Client: A tryptophan sits on a strand of my target, a ChrR-like cupin domain-containing protein, amid the loops where my nanobody docks.

Target: MTTEHMRDEMVFFGLHVKDGRRWYSIDERDWRPMKIGGTVLPGFFWIPVADDENGAWSSYWMRLQPGARSLEHRHDSTELIVILDGVFTDDDGTDFLPGHTVSYPAGSRHSTSSKEGCTVLVVAHTGSTLVSQSQPTRA

Starting nanobody: DVQLQASGGGSVQAGGSLRLSCVASQNVFDGALLGWYRQVPGSQRERVALIFGTSEDYAGSVEGRFTISRDNAKNSIYLQMNNLKPEDSAVYYCRANSGLVYWGQGTQVTVSS

Predicted structure:
């Protein structure tokens, strides 16, 4: 059945749609290198997941290869990170394991790493009143 | 610092066309989920068009009339808007999502009947 009033869906190998319900699964073909600014962040990959149609929040899978390390960066908004596999390590040495959920408030600064590699879900507030918007944090 | 500069807005009669451009100060568009959003004062911002790789997605209200495109060599994305209607009047914002999200400052589109 074709509906003239429904928008076309963005095509990802791991996205399944039925009657408006969107089901996201990780497909290895969907991974893309992650960037901060114009610079590729070595060992970091992402897949877009649910993205708010009003632009207020976004979500994505993020994968860190073994030994991946980010530079110190600032969160412009609250981020929620759910550890799905492997170990996600914060710059104070704390290891987060599958099933852990971490919330980083706006204004937080840190670097992150993963010795063995990990996969996480990130949900981030991207601003719902963007008439006066700020720039994303630099690495 | 990443800056996204949207331009190409203006006033046009219904049925007319406009082409919006968004230029990034750094190479943030290659490999990113890119889009155009619009907002009427007092309303929520709404997604108009997205592009990721070769995949494009459009709001139903603009399907067949608007086309998103990109030119990675110029660090630019575009929105071609044809057969414009008064309901398309809004501030249009470009957005790049590479894991981090960057917004442009917006460009005004006004369509008179």
């Amino acid at each position: 059945m074709t509906t003239e009033h429904m928008r076309d869906e963005m095509v990802f190998f791991g996205l399944h749609v039925k009657d408006g319900r969107r089901w996201y699964s990780i497909d290895e073909r969907d991974w893309r290198p992650m960037k901060i600014g114009g610079t590729v962040l070595p060992g970091f990959f992402w897949i877009p997941v649910a993205d708010d149609e009003n632009g207020a929040w976004s979500s994505y899978w993020m994968r860190l290869q073994p030994g991946a390390r980010s530079l110190e960066h600032r969160h412009d908004s609250t981020e929620l990170i759910v550890i799905l596999d492997g170990v996600f390590t914060d710059d104070d040495g704390t290891d987060f394991l599958p099933g852990h959920t971490v919330s980083y408030p706006a204004g937080s600064r840190h670097s992150t790493s993963s010795k063995e590699g990990c996969t996480v879900l990130v949900v981030a507030h991207t601003g719902s009143t963007l008439v006066s918007q700020s720039q994303p944090t630099r690495a | 610092d990443v800056q996204l500069q949207a331009s190409g807005g203006g006033s046009v009669q219904a049925g007319g066309s406009l082409r919006l451009s968004c230029v990034a100060s750094q190479n943030v568009f290659d490999g990113a989920l890119l889009g155009w959003y619009r907002q009427v004062p007092g309303s929520q911002r709404e997604r108009v068009a997205l592009i990721f790789g070769t995949s494009e997605d459009y709001a139903g209200s603009v399907e067949g009339r608007f086309t998103i495109s990109r030119d990675n060599a110029k660090n630019s994305i575009y929105l071609q808007m044809n057969n414009l209607k008064p309901e398309d009047s809004a501030v249009y914002y470009c957005r790049a999502n590479s894991g981090l999200v960057y917004w442009g400052q917006g460009t005004q589109v006004t369509v008179s009947s």

Consultant: That is the target's Trp46, numbering each chain sequentially. The structures, and every verdict of stronger, weaker or unchanged binding, are computed rather than measured. Each variant is compared with the parent sequence, the best design so far.

Client: What does D57W/S98L/V101W do?

Consultant: It is predicted to bind worse. In CDR2, Asp57 lies against target Asp8, Glu9 and Met10, whereas tryptophan keeps only Asp8. In CDR3, Leu98 and Trp101 find new contacts, but Ser98's hydrogen bond to the target's Lys35 backbone disappears. No single mutation can be blamed.

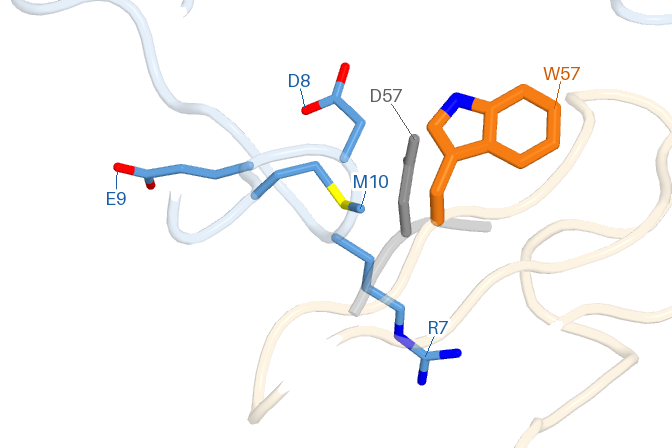
D57W beside target Asp8, Glu9 and Met10, with the old side chain gray, the new one orange and target residues blue. Dashes in these pictures mark polar contacts in a single prediction; a bond that most other predictions lack is treated as absent in the text.

Client: And F52W, in CDR2?

Consultant: That is expected to help, and it joins the parent sequence. The pose shifts, and tryptophan keeps phenylalanine's contacts with target Met10, Phe12, Arg32 and Pro48 while reaching Trp46. Its larger ring probably covers this mostly hydrophobic patch more fully.

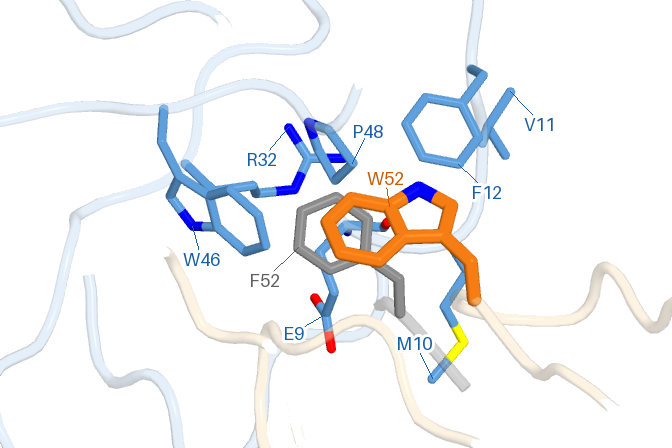
F52W among target Met10, Phe12, Arg32, Trp46 and Pro48.

Client: How about E56T/N97K?

Consultant: Predicted affinity is higher, so both carry forward. In CDR3, Asn97 only rests on target Trp46. Lysine also reaches Tyr60, forms a salt bridge with Asp51 and hydrogen-bonds to the Ser59 backbone. A long, positively tipped chain seems suited to aromatics beside an acid, though Thr56, grazing the target's Asp8 loop, may contribute.

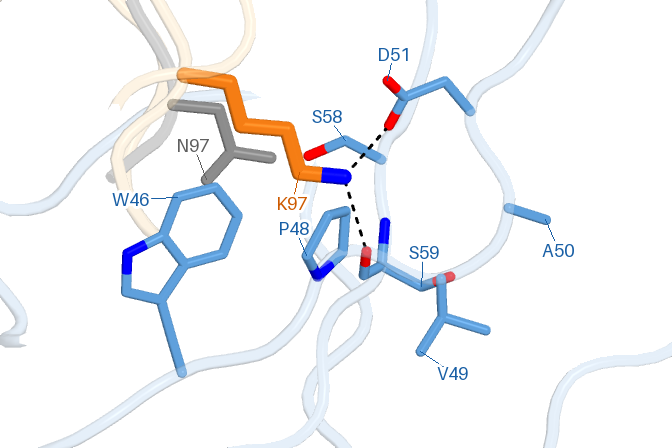
N97K with target Trp46, Asp51 and Ser59.

Client: What about S98N/L100H, both in CDR3?

Consultant: Predicted binding is about the same, and the parent sequence stays. Asn98 gains a hydrogen bond to target Trp46, while His100 keeps leucine's contact with Ile36 but loses Met34. Gain and loss may cancel.

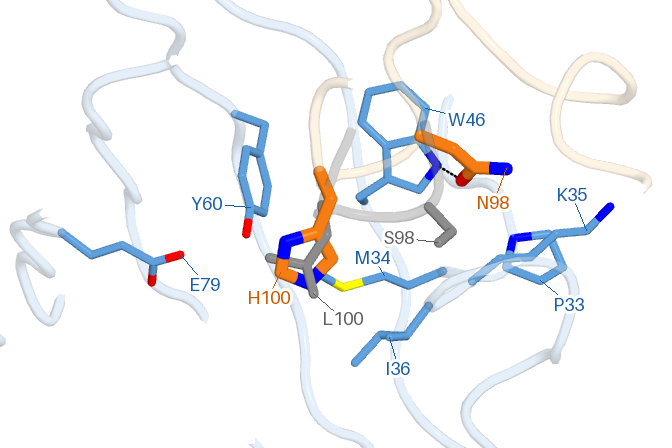
S98N/L100H near target Met34, Lys35, Ile36 and Trp46.

Client: Does R95Y change anything?

Consultant: Predicted affinity holds steady, so Arg95 stays. This CDR3 position trades its salt bridge with target Asp51 for a hydrogen bond, and the framework gains contacts. A neutral polar partner apparently can serve here.

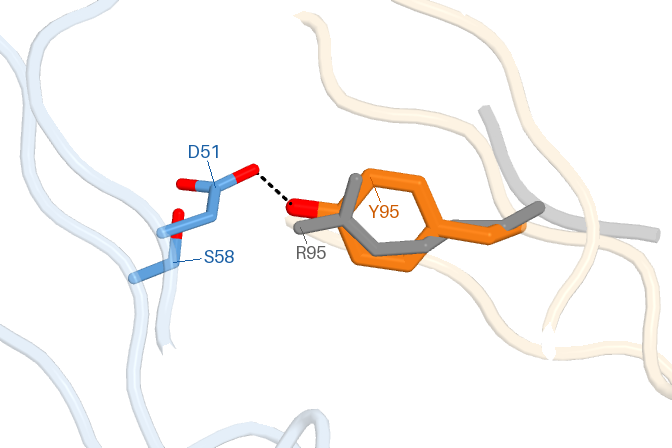
R95Y beside target Asp51 and Ser58.

Client: And L100S?

Consultant: It is expected to hurt. The binder's Leu100 nestles against target Met34 and Ile36, whereas small, polar serine only brushes that area. Lost hydrophobic packing is the likely cause.

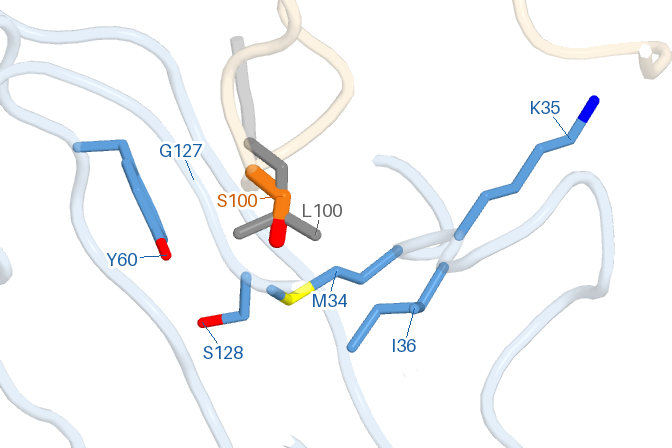
L100S near target Met34, Ile36 and Tyr60.

Client: How does W52L/S98I/V101H fare?

Consultant: Its predicted affinity is lower. Leu52 keeps target Phe12 and Arg32 but gives up Met10, Trp46 and Pro48, and the pose shifts. Ile98 gains packing against target Lys35 and Trp46, and His101 against Thr126. Losing the large ring is a plausible cause, though it is not isolated here.

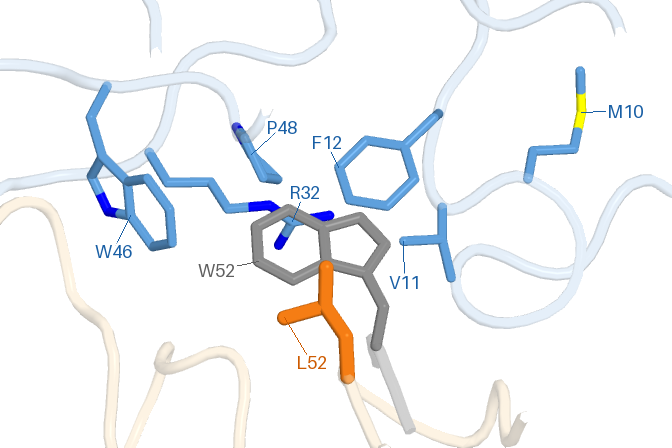
W52L among target Met10, Phe12, Arg32 and Trp46.

Client: What of D30S/S98T/L100P?

Consultant: This variant is predicted to bind better and becomes the parent sequence. Where Ser98 made only glancing contact, Thr98 hydrogen-bonds to the target's Lys35 backbone through both backbone and side chain. Pro100 retains leucine's packing against target Met34 and Ile36 and may stiffen CDR3. In CDR1, Ser30 keeps aspartate's backbone bond to Lys35. The credit belongs to the set.

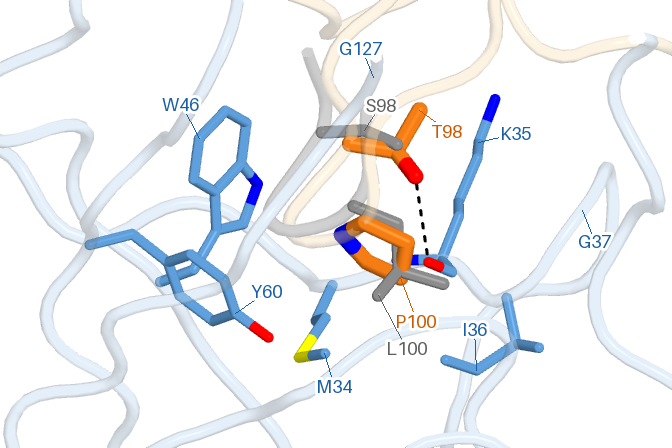
S98T/L100P along target Met34, Lys35 and Ile36.

Client: And D57N?

Consultant: No real change is predicted, and it is not kept. Contact with target Met10 loosens, but the binder's negative charge here seems dispensable.

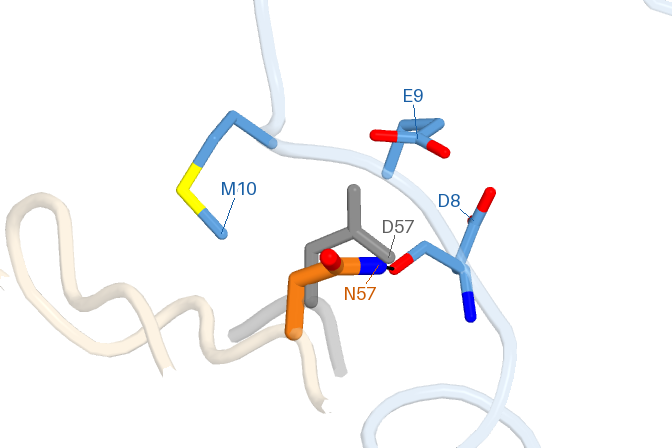
D57N beside target Asp8, Glu9 and Met10.

Client: What happens with Q26H/K97Y/T98F?

Consultant: Predicted affinity is far lower. Tyr97 still lies against target Trp46 and Tyr60 but cannot form lysine's salt bridge with Asp51. Phe98 loses threonine's bonds to target Lys35, and His26, in CDR1, loses glutamine's bond to the Gly38 backbone. Aromatic packing apparently cannot replace these polar links.

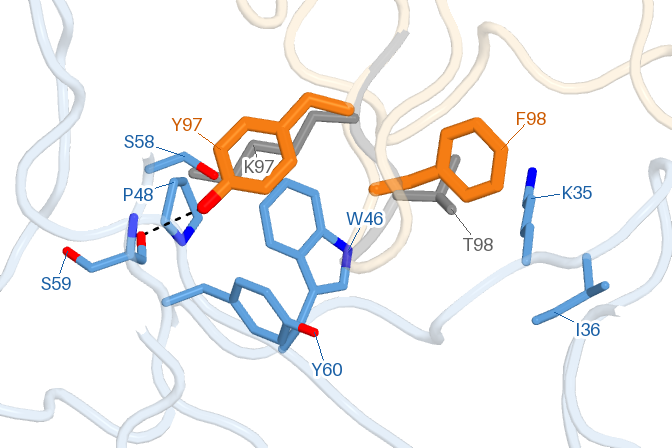
K97Y/T98F with target Lys35, Trp46 and Tyr60.

Client: How about T54L/R95G?

Consultant: It is predicted to bind much worse, in a different pose. Gly95 has no side chain to pair with target Asp51, while CDR2 position 54, previously without a stable contact, now meets target Asp51, Asp52 and Glu53. Those contacts probably reflect the rearranged docking.

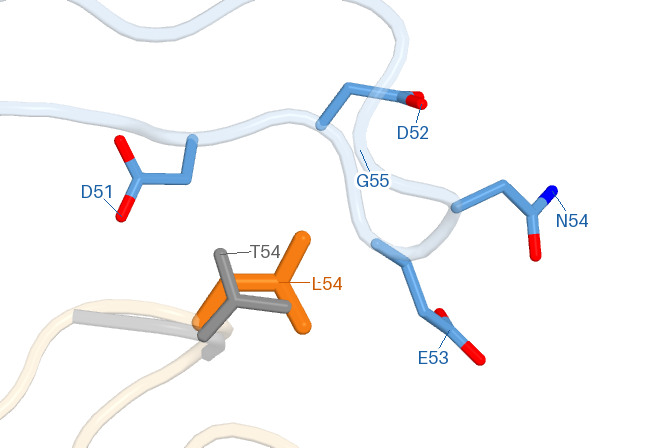
T54L near target Asp51, Asp52 and Glu53, with the old binder laid onto the new pose.

Client: And Q26L/G99L?

Consultant: The pair is expected to hurt badly. In CDR3, Leu99 presses against target Met34 and Tyr60, which glycine only skimmed. But the pose shifts, Leu26 loses the bond to target Gly38, and CDR1 also lets go of Lys35 and Gly37. Added bulk may pry that loop away.

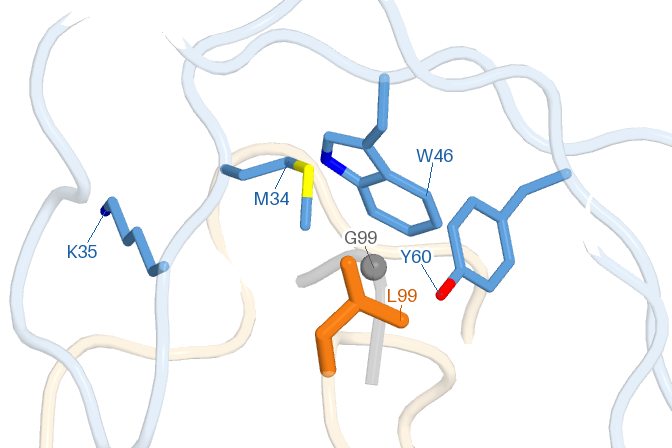
G99L among target Met34, Trp46 and Tyr60.

Client: What does S30D/D57N do?

Consultant: Predicted binding is essentially unchanged, so the parent sequence stands. Position 30 bonds to target Lys35 through its backbone either way, which may explain its tolerance. Asn57, like aspartate, rests on target Met10.

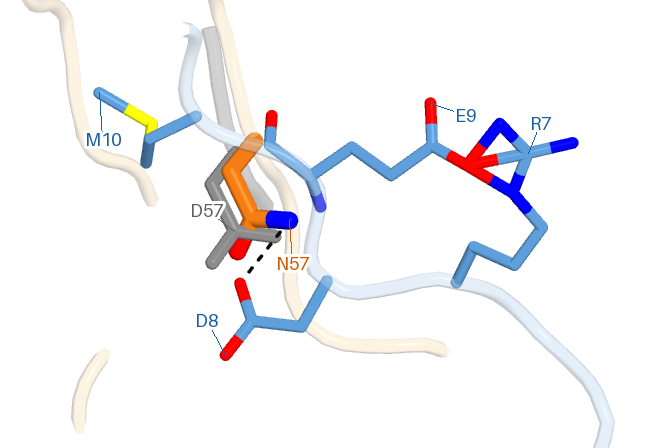
D57N alongside target Arg7, Asp8, Glu9 and Met10.

Client: And T56L/G99I?

Consultant: Predicted affinity is much lower. Leu56 loses threonine's faint contacts. Ile99 goes well beyond glycine, engaging target Met34, Ile36, Tyr60 and Ser128, yet the pose shifts and CDR1 loses bonds to Lys35 and Gly38. Both bulky replacements suggest that position 99 has little room, although neither comes alone.

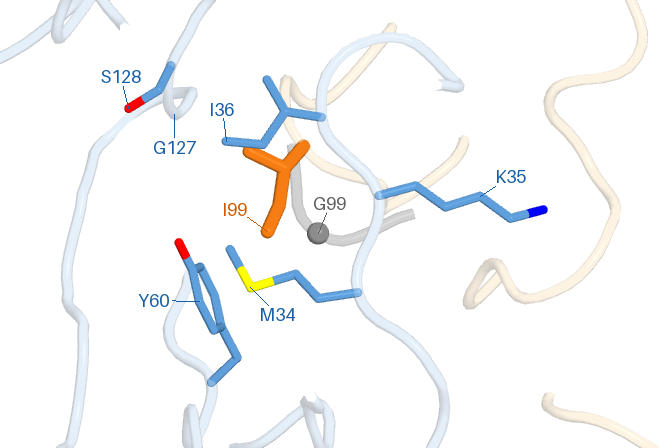
G99I near target Met34, Ile36 and Tyr60, with the old binder laid onto the new pose.

Client: What about D57T/V101I/Y102R?

Consultant: That variant is predicted to bind worse. Thr57 moves from target Met10 to Met6. In CDR3, Ile101 adds a backbone bond to target Gly127, but Arg102 loses tyrosine's hydrogen bond to the Gly37 backbone. The losses may outweigh the gain.

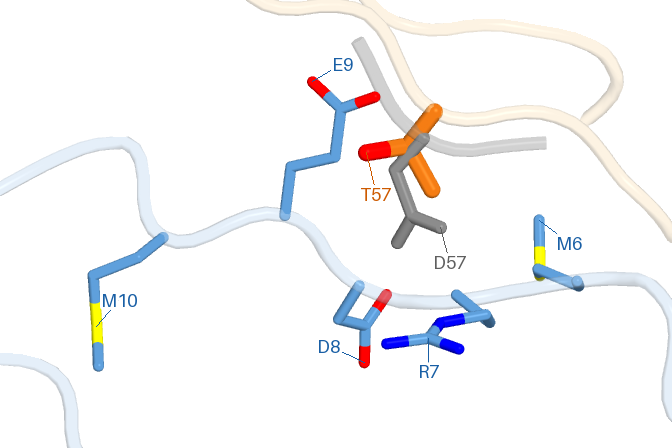
D57T beside target Met6, Asp8 and Met10.

Client: How does S30A/R95N/K97R do?

Consultant: It is expected to hurt. Ala30 preserves the backbone bond, but Asn95 no longer reaches target Asp51. Arg97 keeps lysine's salt bridge to that acid while losing target Tyr60 and Ser58, so charge alone may not suffice.

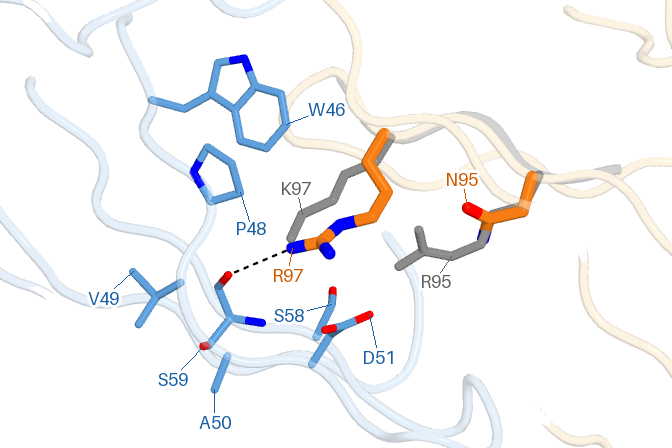
R95N/K97R with target Trp46, Asp51, Ser58 and Ser59.

Client: Which design is best overall?

Consultant: The one carrying D30S/F52W/E56T/N97K/S98T/L100P. It is predicted to bind far better than the start, with a confidently modelled interface.

Final nanobody: DVQLQASGGGSVQAGGSLRLSCVASQNVFSGALLGWYRQVPGSQRERVALIWGTSTDYAGSVEGRFTISRDNAKNSIYLQMNNLKPEDSAVYYCRAKTGPVYWGQGTQVTVSS

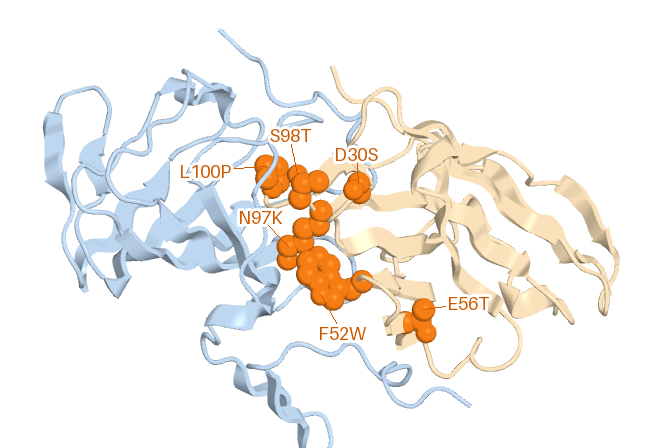
The whole final complex, with the target pale blue, the binder pale orange and side chains that differ from the start as orange spheres.

Client: So what does this target want from a binder?

Consultant: The predictions favor tryptophan at binder position 52, over the patch around target Phe12 and Trp46. They favor lysine at 97, spanning target Trp46, Tyr60 and Asp51, and a residue at 95 that reaches the same acid, whether arginine or tyrosine.

Along the target loop from Met34 to Gly38, they favor backbone hydrogen bonding by binder Gln26, Thr98 and Tyr102, with proline or another packing side chain at 100. Binder positions 30 and 57 tolerate modest polar swaps.

They disfavor serine at 100 and, on the evidence of combined mutations only, bulk at 99, leucine at 52, short residues at 95 and aromatics at 97 and 98. Extra local contacts are not expected to help when they cost CDR1 its hold on the target.